Engineer: The target is an SGNH/GDSL hydrolase family protein from an unclassified Bradyrhizobium.

Target sequence: MLSFPRYLPWIVATVCLVSFGVTYRELHRVRDRLAEASRRPPFHDHTDVRQFIVRAALAGTKEPIVIFGDSITEMARFPEEACGHVVVNAGVGGTTISHFDNLAPGLLGRVKPYAIVVALGANDLGSSTVSADYSRLLTILKRFSPRVIAVADAPSAAVNSEISRASTEAGIEFVNPDPPPEMRFDGIHLDRAGYQVWTPAIMSAISRLCGQQSAR

Starting binder: MRLVKEERDGDYTYYYFYDDDGNLWIFEYYYDPEGDDGPYVYLYVYELDKDTFELRQVYYTRSRL

Analyst: All structures and binding effects here are computed predictions, not measurements.

Engineer: The first step edits the binder with Arg8→His and Tyr29→Val. What happens?

Analyst: Binder Arg8 hydrogen-bonds to the target's Ala76 backbone and lies against its Arg77, while Tyr29 touches target His46, Val49 and Ile53. Predicted affinity increases, and this becomes the working design. His8 still meets Arg77, and Val29 only grazes Ile53. Relieving repulsion between the arginines may help, though neither edit is isolated.

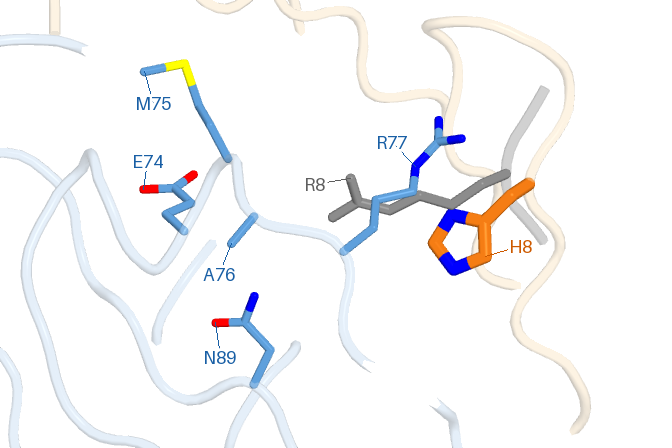
Arg8→His near target Glu74, Met75, Ala76 and Arg77, with the old side chain gray, the new orange and target residues blue. Each close-up shows one of several predicted models, with close polar atoms joined by dashes; only those that persist from model to model count as bonds in the text.

Engineer: What about Leu3→Ala, Tyr31→Thr and Thr61→Ile?

Analyst: Leu3 touches target Ala56 and Ala57, Tyr31 hydrogen-bonds to target Glu74 and touches Met75, and Thr61 grazes target His46. The step is expected to reduce affinity sharply and is dropped. No reliable bound arrangement emerges; shortening Leu3 and Tyr31 plausibly removes important support.

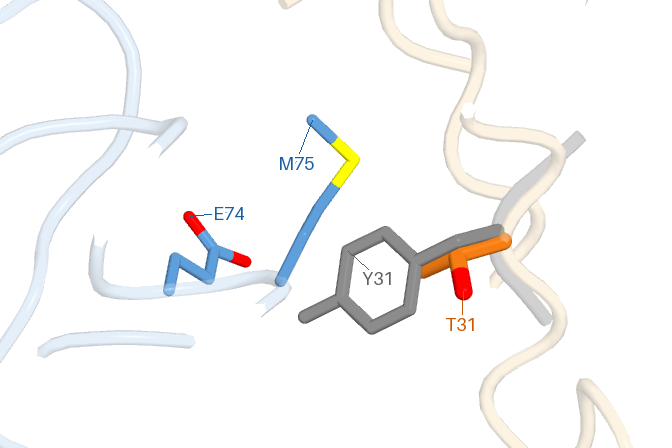
Tyr31→Thr, overlaid on the earlier pose, beside target Glu74 and Met75.

Engineer: And His8→Tyr, Trp25→Tyr and Pro33→Phe?

Analyst: The old residues touch target Arg77, Pro41 and Phe185, respectively. Predicted affinity hardly moves, so the working design stands. Tyr8 keeps Arg77 and Phe33 adds target Met75 and His189, but Tyr25 and binder Pro39 lose contacts. Gains and losses may cancel.

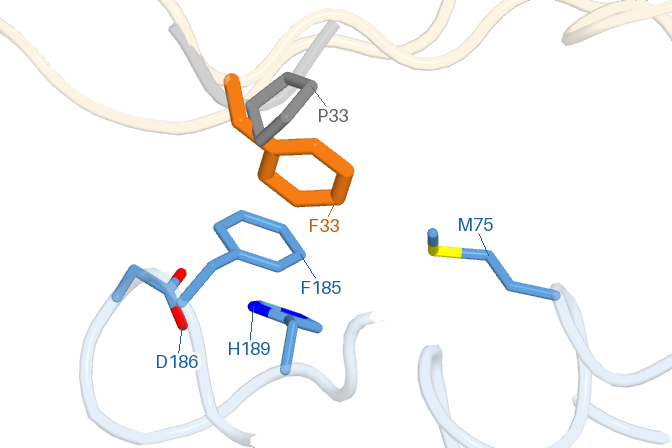
Pro33→Phe near target Met75, Phe185 and His189, with the old binder overlaid on the new pose.

Engineer: How do Pro33→His and Val45→Ile fare?

Analyst: Loop residue Pro33 rests on target Phe185, while Val45, on the fourth strand, has no stable partner. The pair is expected to enhance affinity and is kept. His33 adds target Met75, and Ile45 reaches target Phe43, probably through its extra carbon. Either could contribute.

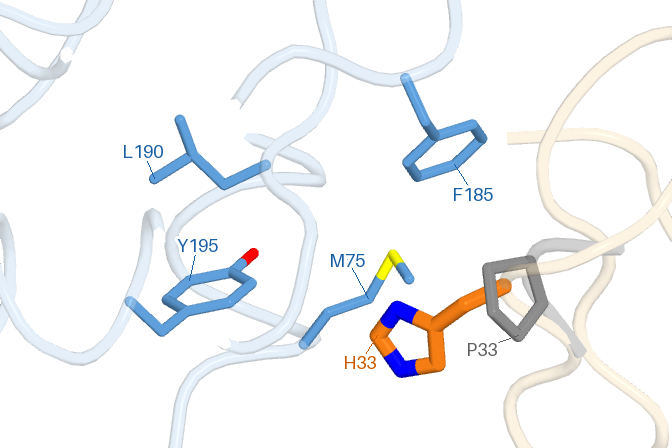
Pro33→His near target Met75, Phe185, Leu190 and Tyr195.

Engineer: What follows from Met1→His, Leu43→Asp and Val58→Leu?

Analyst: The originals contact target Phe52, Val49 and Pro41, respectively. The edits are predicted to be harmless but are not adopted. Those contacts persist, and Asp43 hydrogen-bonds to target His46, perhaps offsetting the cost of a charge beside nonpolar Val49.

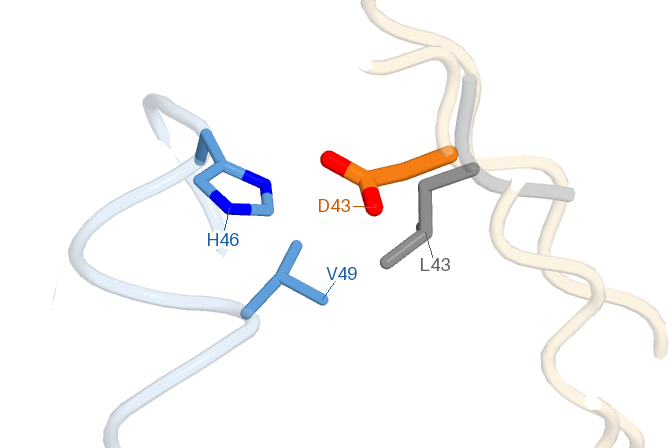
Leu43→Asp beside target His46 and Val49.

Engineer: What about His8→Arg with Arg56→Glu?

Analyst: His8 hydrogen-bonds to target Arg77 here, and Arg56 grazes target Glu36. Predicted affinity stays level, and neither edit is kept. Glu56 finds no lasting partner. Arg8 touches Arg77 and bonds to the target's Phe78 backbone, so arginine here is not necessarily a liability.

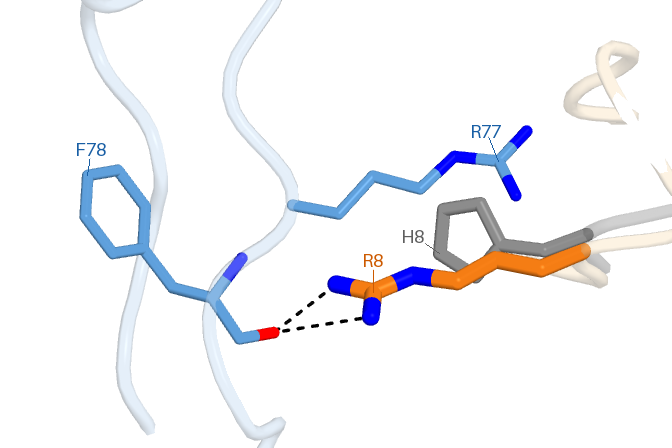
His8→Arg beside target Arg77 and Phe78.

Engineer: And Pro39→Ala, Glu47→Phe and Thr61→Val?

Analyst: Loop residue Pro39 touches target Met75, Phe185 and His189, Glu47 has no consistent contact, and Thr61 grazes target His46. Together the edits are predicted to be helpful and join the working design. Ala39 gives up Phe185, Phe47 lies against target Arg39, and Val61 meets His46. Binder Trp25 also gains Arg39, and His33 gains target Tyr195. Aromatic rings suit arginine's flat, charged group, which may explain part of the shared gain.

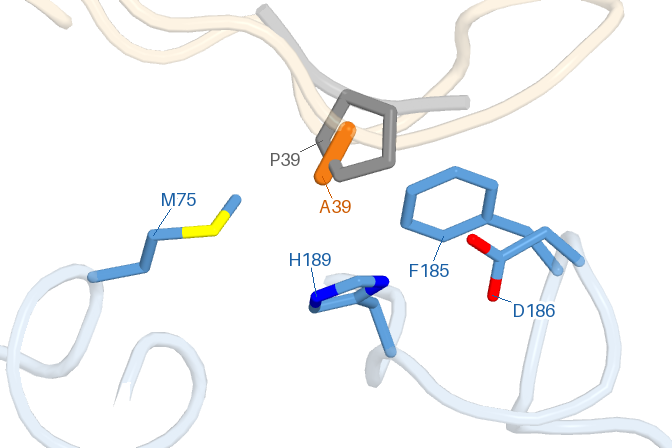
Pro39→Ala near target Met75, Phe185 and His189.

Engineer: What do Tyr18→Arg, Arg56→Glu and Ser63→Asn do?

Analyst: Tyr18 has no regular partner, Arg56 now forms a salt bridge with target Glu36, and Ser63 touches target His46. Affinity is expected to hold steady, so the working design stays. Arg18 remains unengaged, Asn63 keeps His46, and Glu56 pairs with target Arg39, apparently an even trade of salt bridges.

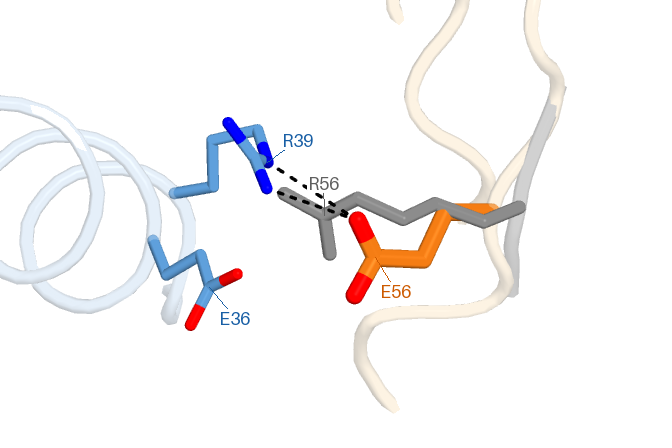
Arg56→Glu beside target Glu36 and Arg39.

Engineer: Suppose Arg56→Glu comes with Glu34→Asp?

Analyst: Arg56 pairs with target Glu36, and Glu34 brushes target Phe185. The combination is predicted to be neutral and is set aside. Glu56 bridges to target Arg39 and Asp34 to target Arg192. The added bridge may earn little because water competes for the charges.

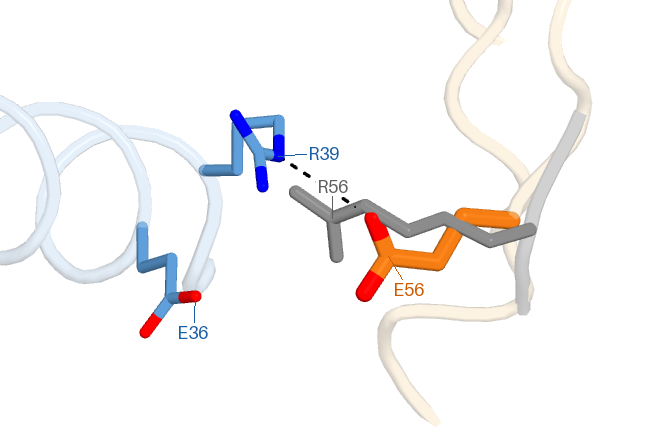
Arg56→Glu with target Glu36 and Arg39.

Engineer: And Phe53→Gly, Arg56→Glu and Ser63→Asn?

Analyst: Binder Phe53 lacks a stable contact, while Arg56 and Ser63 meet target Glu36 and His46. Predicted affinity is essentially unchanged, and nothing carries forward. Glu56 again switches to target Arg39, Asn63 retains His46, and Gly53 stays unengaged, suggesting the lost ring is dispensable.

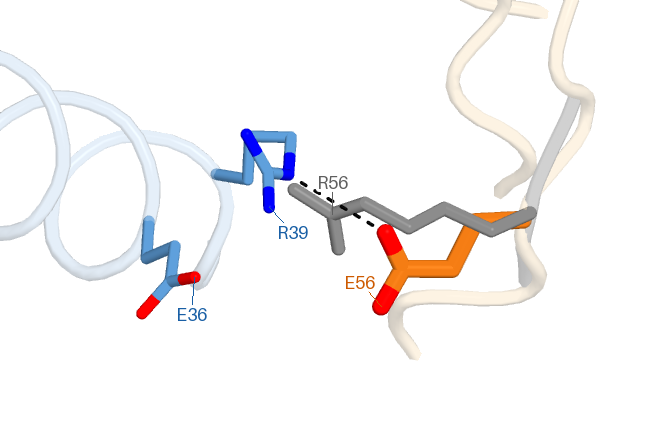
Target Glu36 and Arg39 around Arg56→Glu.

Engineer: What happens with Tyr31→Gln and Val58→Met?

Analyst: Tyr31, on the third strand, bonds to target Glu74 and leans on Met75; Val58 touches target Pro41. Predicted affinity decreases steeply, and the pair is rejected. The binder cannot be placed with confidence. Glutamine can hydrogen-bond but lacks a ring, and both steps replacing Tyr31 fare alike, which implicates it without isolating it.

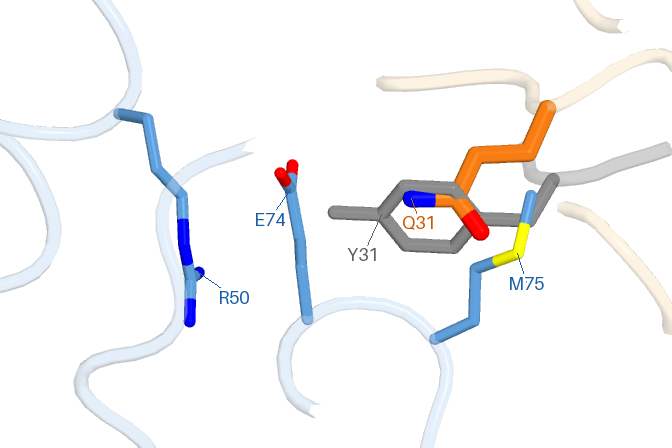
Tyr31→Gln near target Arg50, Glu74 and Met75.

Engineer: How about Leu43→Thr and Tyr59→Phe?

Analyst: Leu43 touches target Val49, and Tyr59 covers target Pro41, Phe43 and Val49. The pair is predicted to be harmless, though it is not retained. Thr43 only skims target His46 and Val49. Phe59 preserves the ring's contacts, so the hydroxyl seems unnecessary.

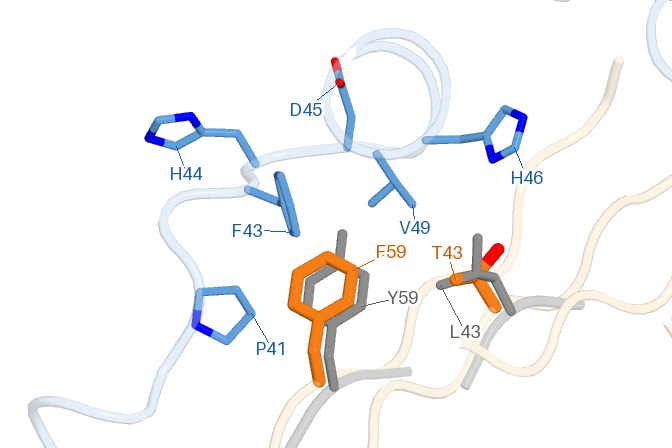
Tyr59→Phe and Leu43→Thr near target Pro41, Phe43, His46 and Val49.

Engineer: And Tyr15→Met with Ile45→Val?

Analyst: Tyr15 sits against target Ile53, and Ile45 against target Phe43. This is predicted to be very harmful and is discarded. Both replacements keep their partners, but binder Leu3, Phe17 and Phe47 lose target Ala56, Phe52 and Arg39, respectively. The smaller side chains may alter how the sheet sits.

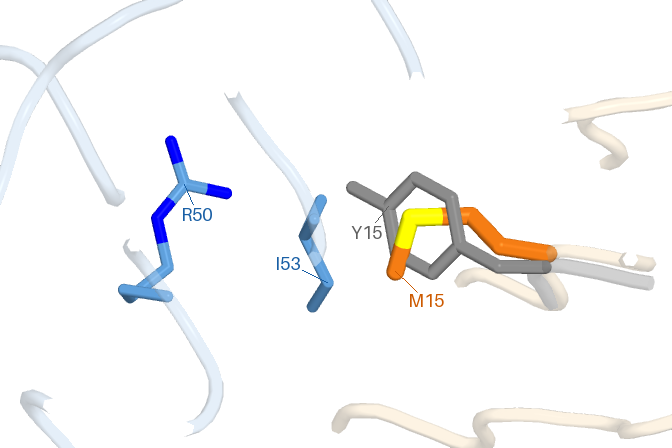
Tyr15→Met beside target Arg50 and Ile53.

Engineer: What of Gly10→Pro and Tyr59→Pro?

Analyst: The Gly10 backbone hydrogen-bonds to target Arg77, and Tyr59 spans target Pro41, Phe43 and Val49. These edits are expected to reduce affinity greatly and are dropped. Pro10 loses the bond, though binder Asp9 makes one instead, and Pro59 touches only target Ser38. Proline restricts the backbone and lacks an amide hydrogen, so it may distort the loop, the fifth strand or both.

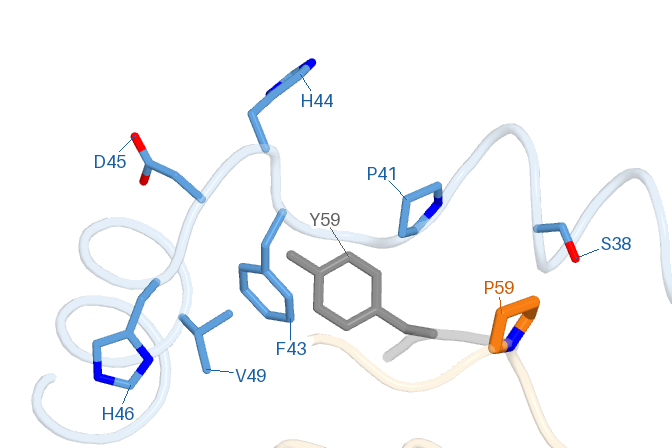
Tyr59→Pro near target Ser38, Pro41, Phe43 and Val49.

Engineer: What if Arg56→Glu accompanies Tyr59→Phe?

Analyst: Arg56 bridges to target Glu36, and Tyr59 covers the same nonpolar patch. Predicted affinity is about the same, leaving the working design in place. Phe59 holds the patch, while Glu56's attraction to target Arg39 may be tempered by nearby Glu36.

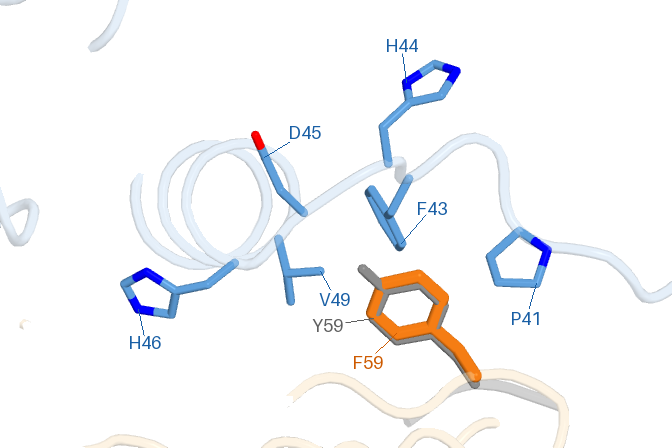
Tyr59→Phe near target Pro41, Phe43 and Val49.

Engineer: And His8→Arg with His33→Phe?

Analyst: His8 touches target Arg77, and His33 touches target Met75 and Tyr195. No real affinity change is expected, and neither is adopted. Arg8 bonds to the target's Phe78 backbone but brings like charge near Arg77. Phe33 keeps both partners, suggesting either ring fits.

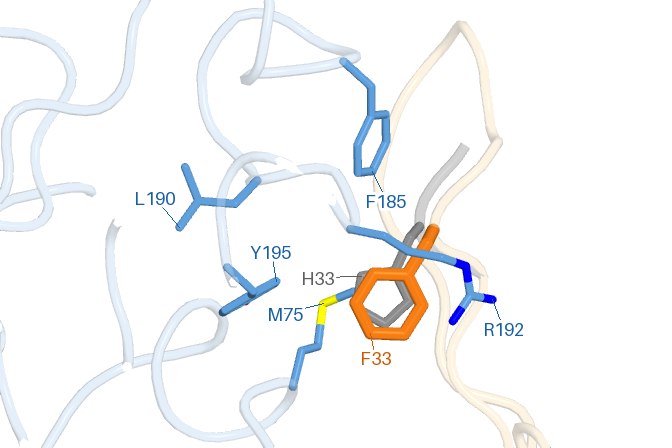
His33→Phe near target Met75, Phe185 and Tyr195.

Engineer: How do Leu43→Thr, Tyr59→Phe and Ser63→Asn fare together?

Analyst: Leu43 meets target Val49, Tyr59 the patch around target Phe43, and Ser63 target His46. They are predicted to be harmless, and the working design remains. Thr43 and Asn63 hydrogen-bond to His46 and Phe59 adds target Asp45, while binder His33 loses target Tyr195. The new bonds may merely replace bonds to water.

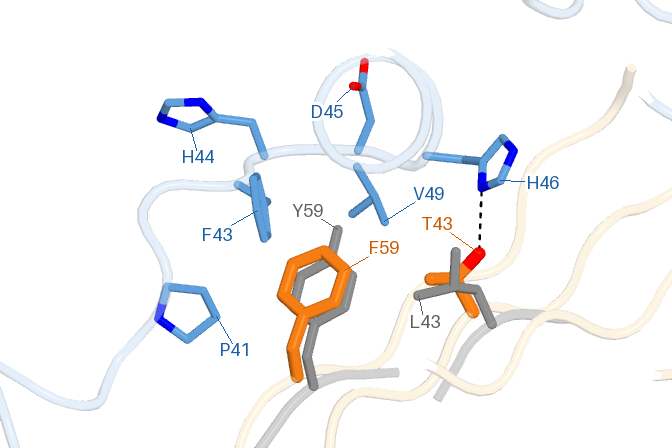
Tyr59→Phe and Leu43→Thr near target Phe43, Asp45, His46 and Val49.

Engineer: What about Asp32→Glu and Ile45→Pro?

Analyst: Asp32 brushes target Met75 and Phe185, and Ile45 contacts target Phe43. Predicted affinity decreases markedly, so both are rejected. Glu32 makes the same light contacts, but Pro45 loses Phe43, binder Trp25 and Phe47 lose target Arg39, and the Arg56 salt bridge breaks. Proline disrupting the fourth strand is the likelier cause.

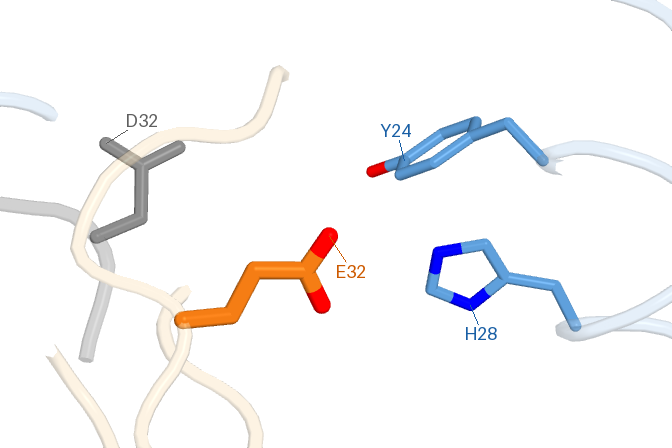
Asp32→Glu with target Tyr24 and His28.

Engineer: Which design is best overall?

Analyst: The one carrying Arg8→His, Tyr29→Val, Pro33→His, Pro39→Ala, Val45→Ile, Glu47→Phe and Thr61→Val. Its interface is confidently modelled, and its predicted affinity is far above the starting binder's.

Its sequence: MRLVKEEHDGDYTYYYFYDDDGNLWIFEVYYDHEGDDGAYVYLYIYFLDKDTFELRQVYYVRSRL

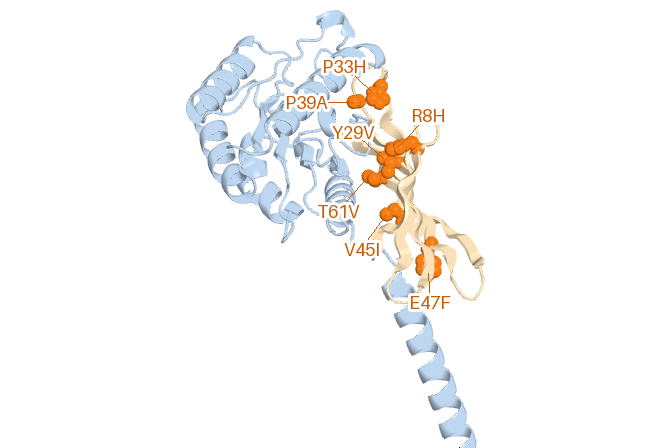
The final complex, with the target pale blue, the binder pale orange and changed side chains as orange spheres.

Engineer: What does this target want from a binder?

Analyst: The predictions favor an intact sheet with a nonpolar, aromatic face. Binder Leu3, Tyr15, Phe17 and Phe27 cover the target helix from Val49 to Ala57, and Tyr31 offers a ring and hydroxyl at target Glu74 and Met75. They also favor isoleucine at binder position 45 and tyrosine or phenylalanine at 59 against target Phe43, rings at 25 and 47 against target Arg39, histidine or phenylalanine at 33 by target Met75, and valine at 61 by target His46. Since edits come in groups, these individual preferences are inferences.

Binder position 43 tolerates small polar residues, and 56 accepts either charge, but extra salt bridges and hydrogen bonds bring little predicted gain. The predictions argue against replacing Tyr31, shrinking Tyr15 and Ile45 together, or putting proline into the contacting strands.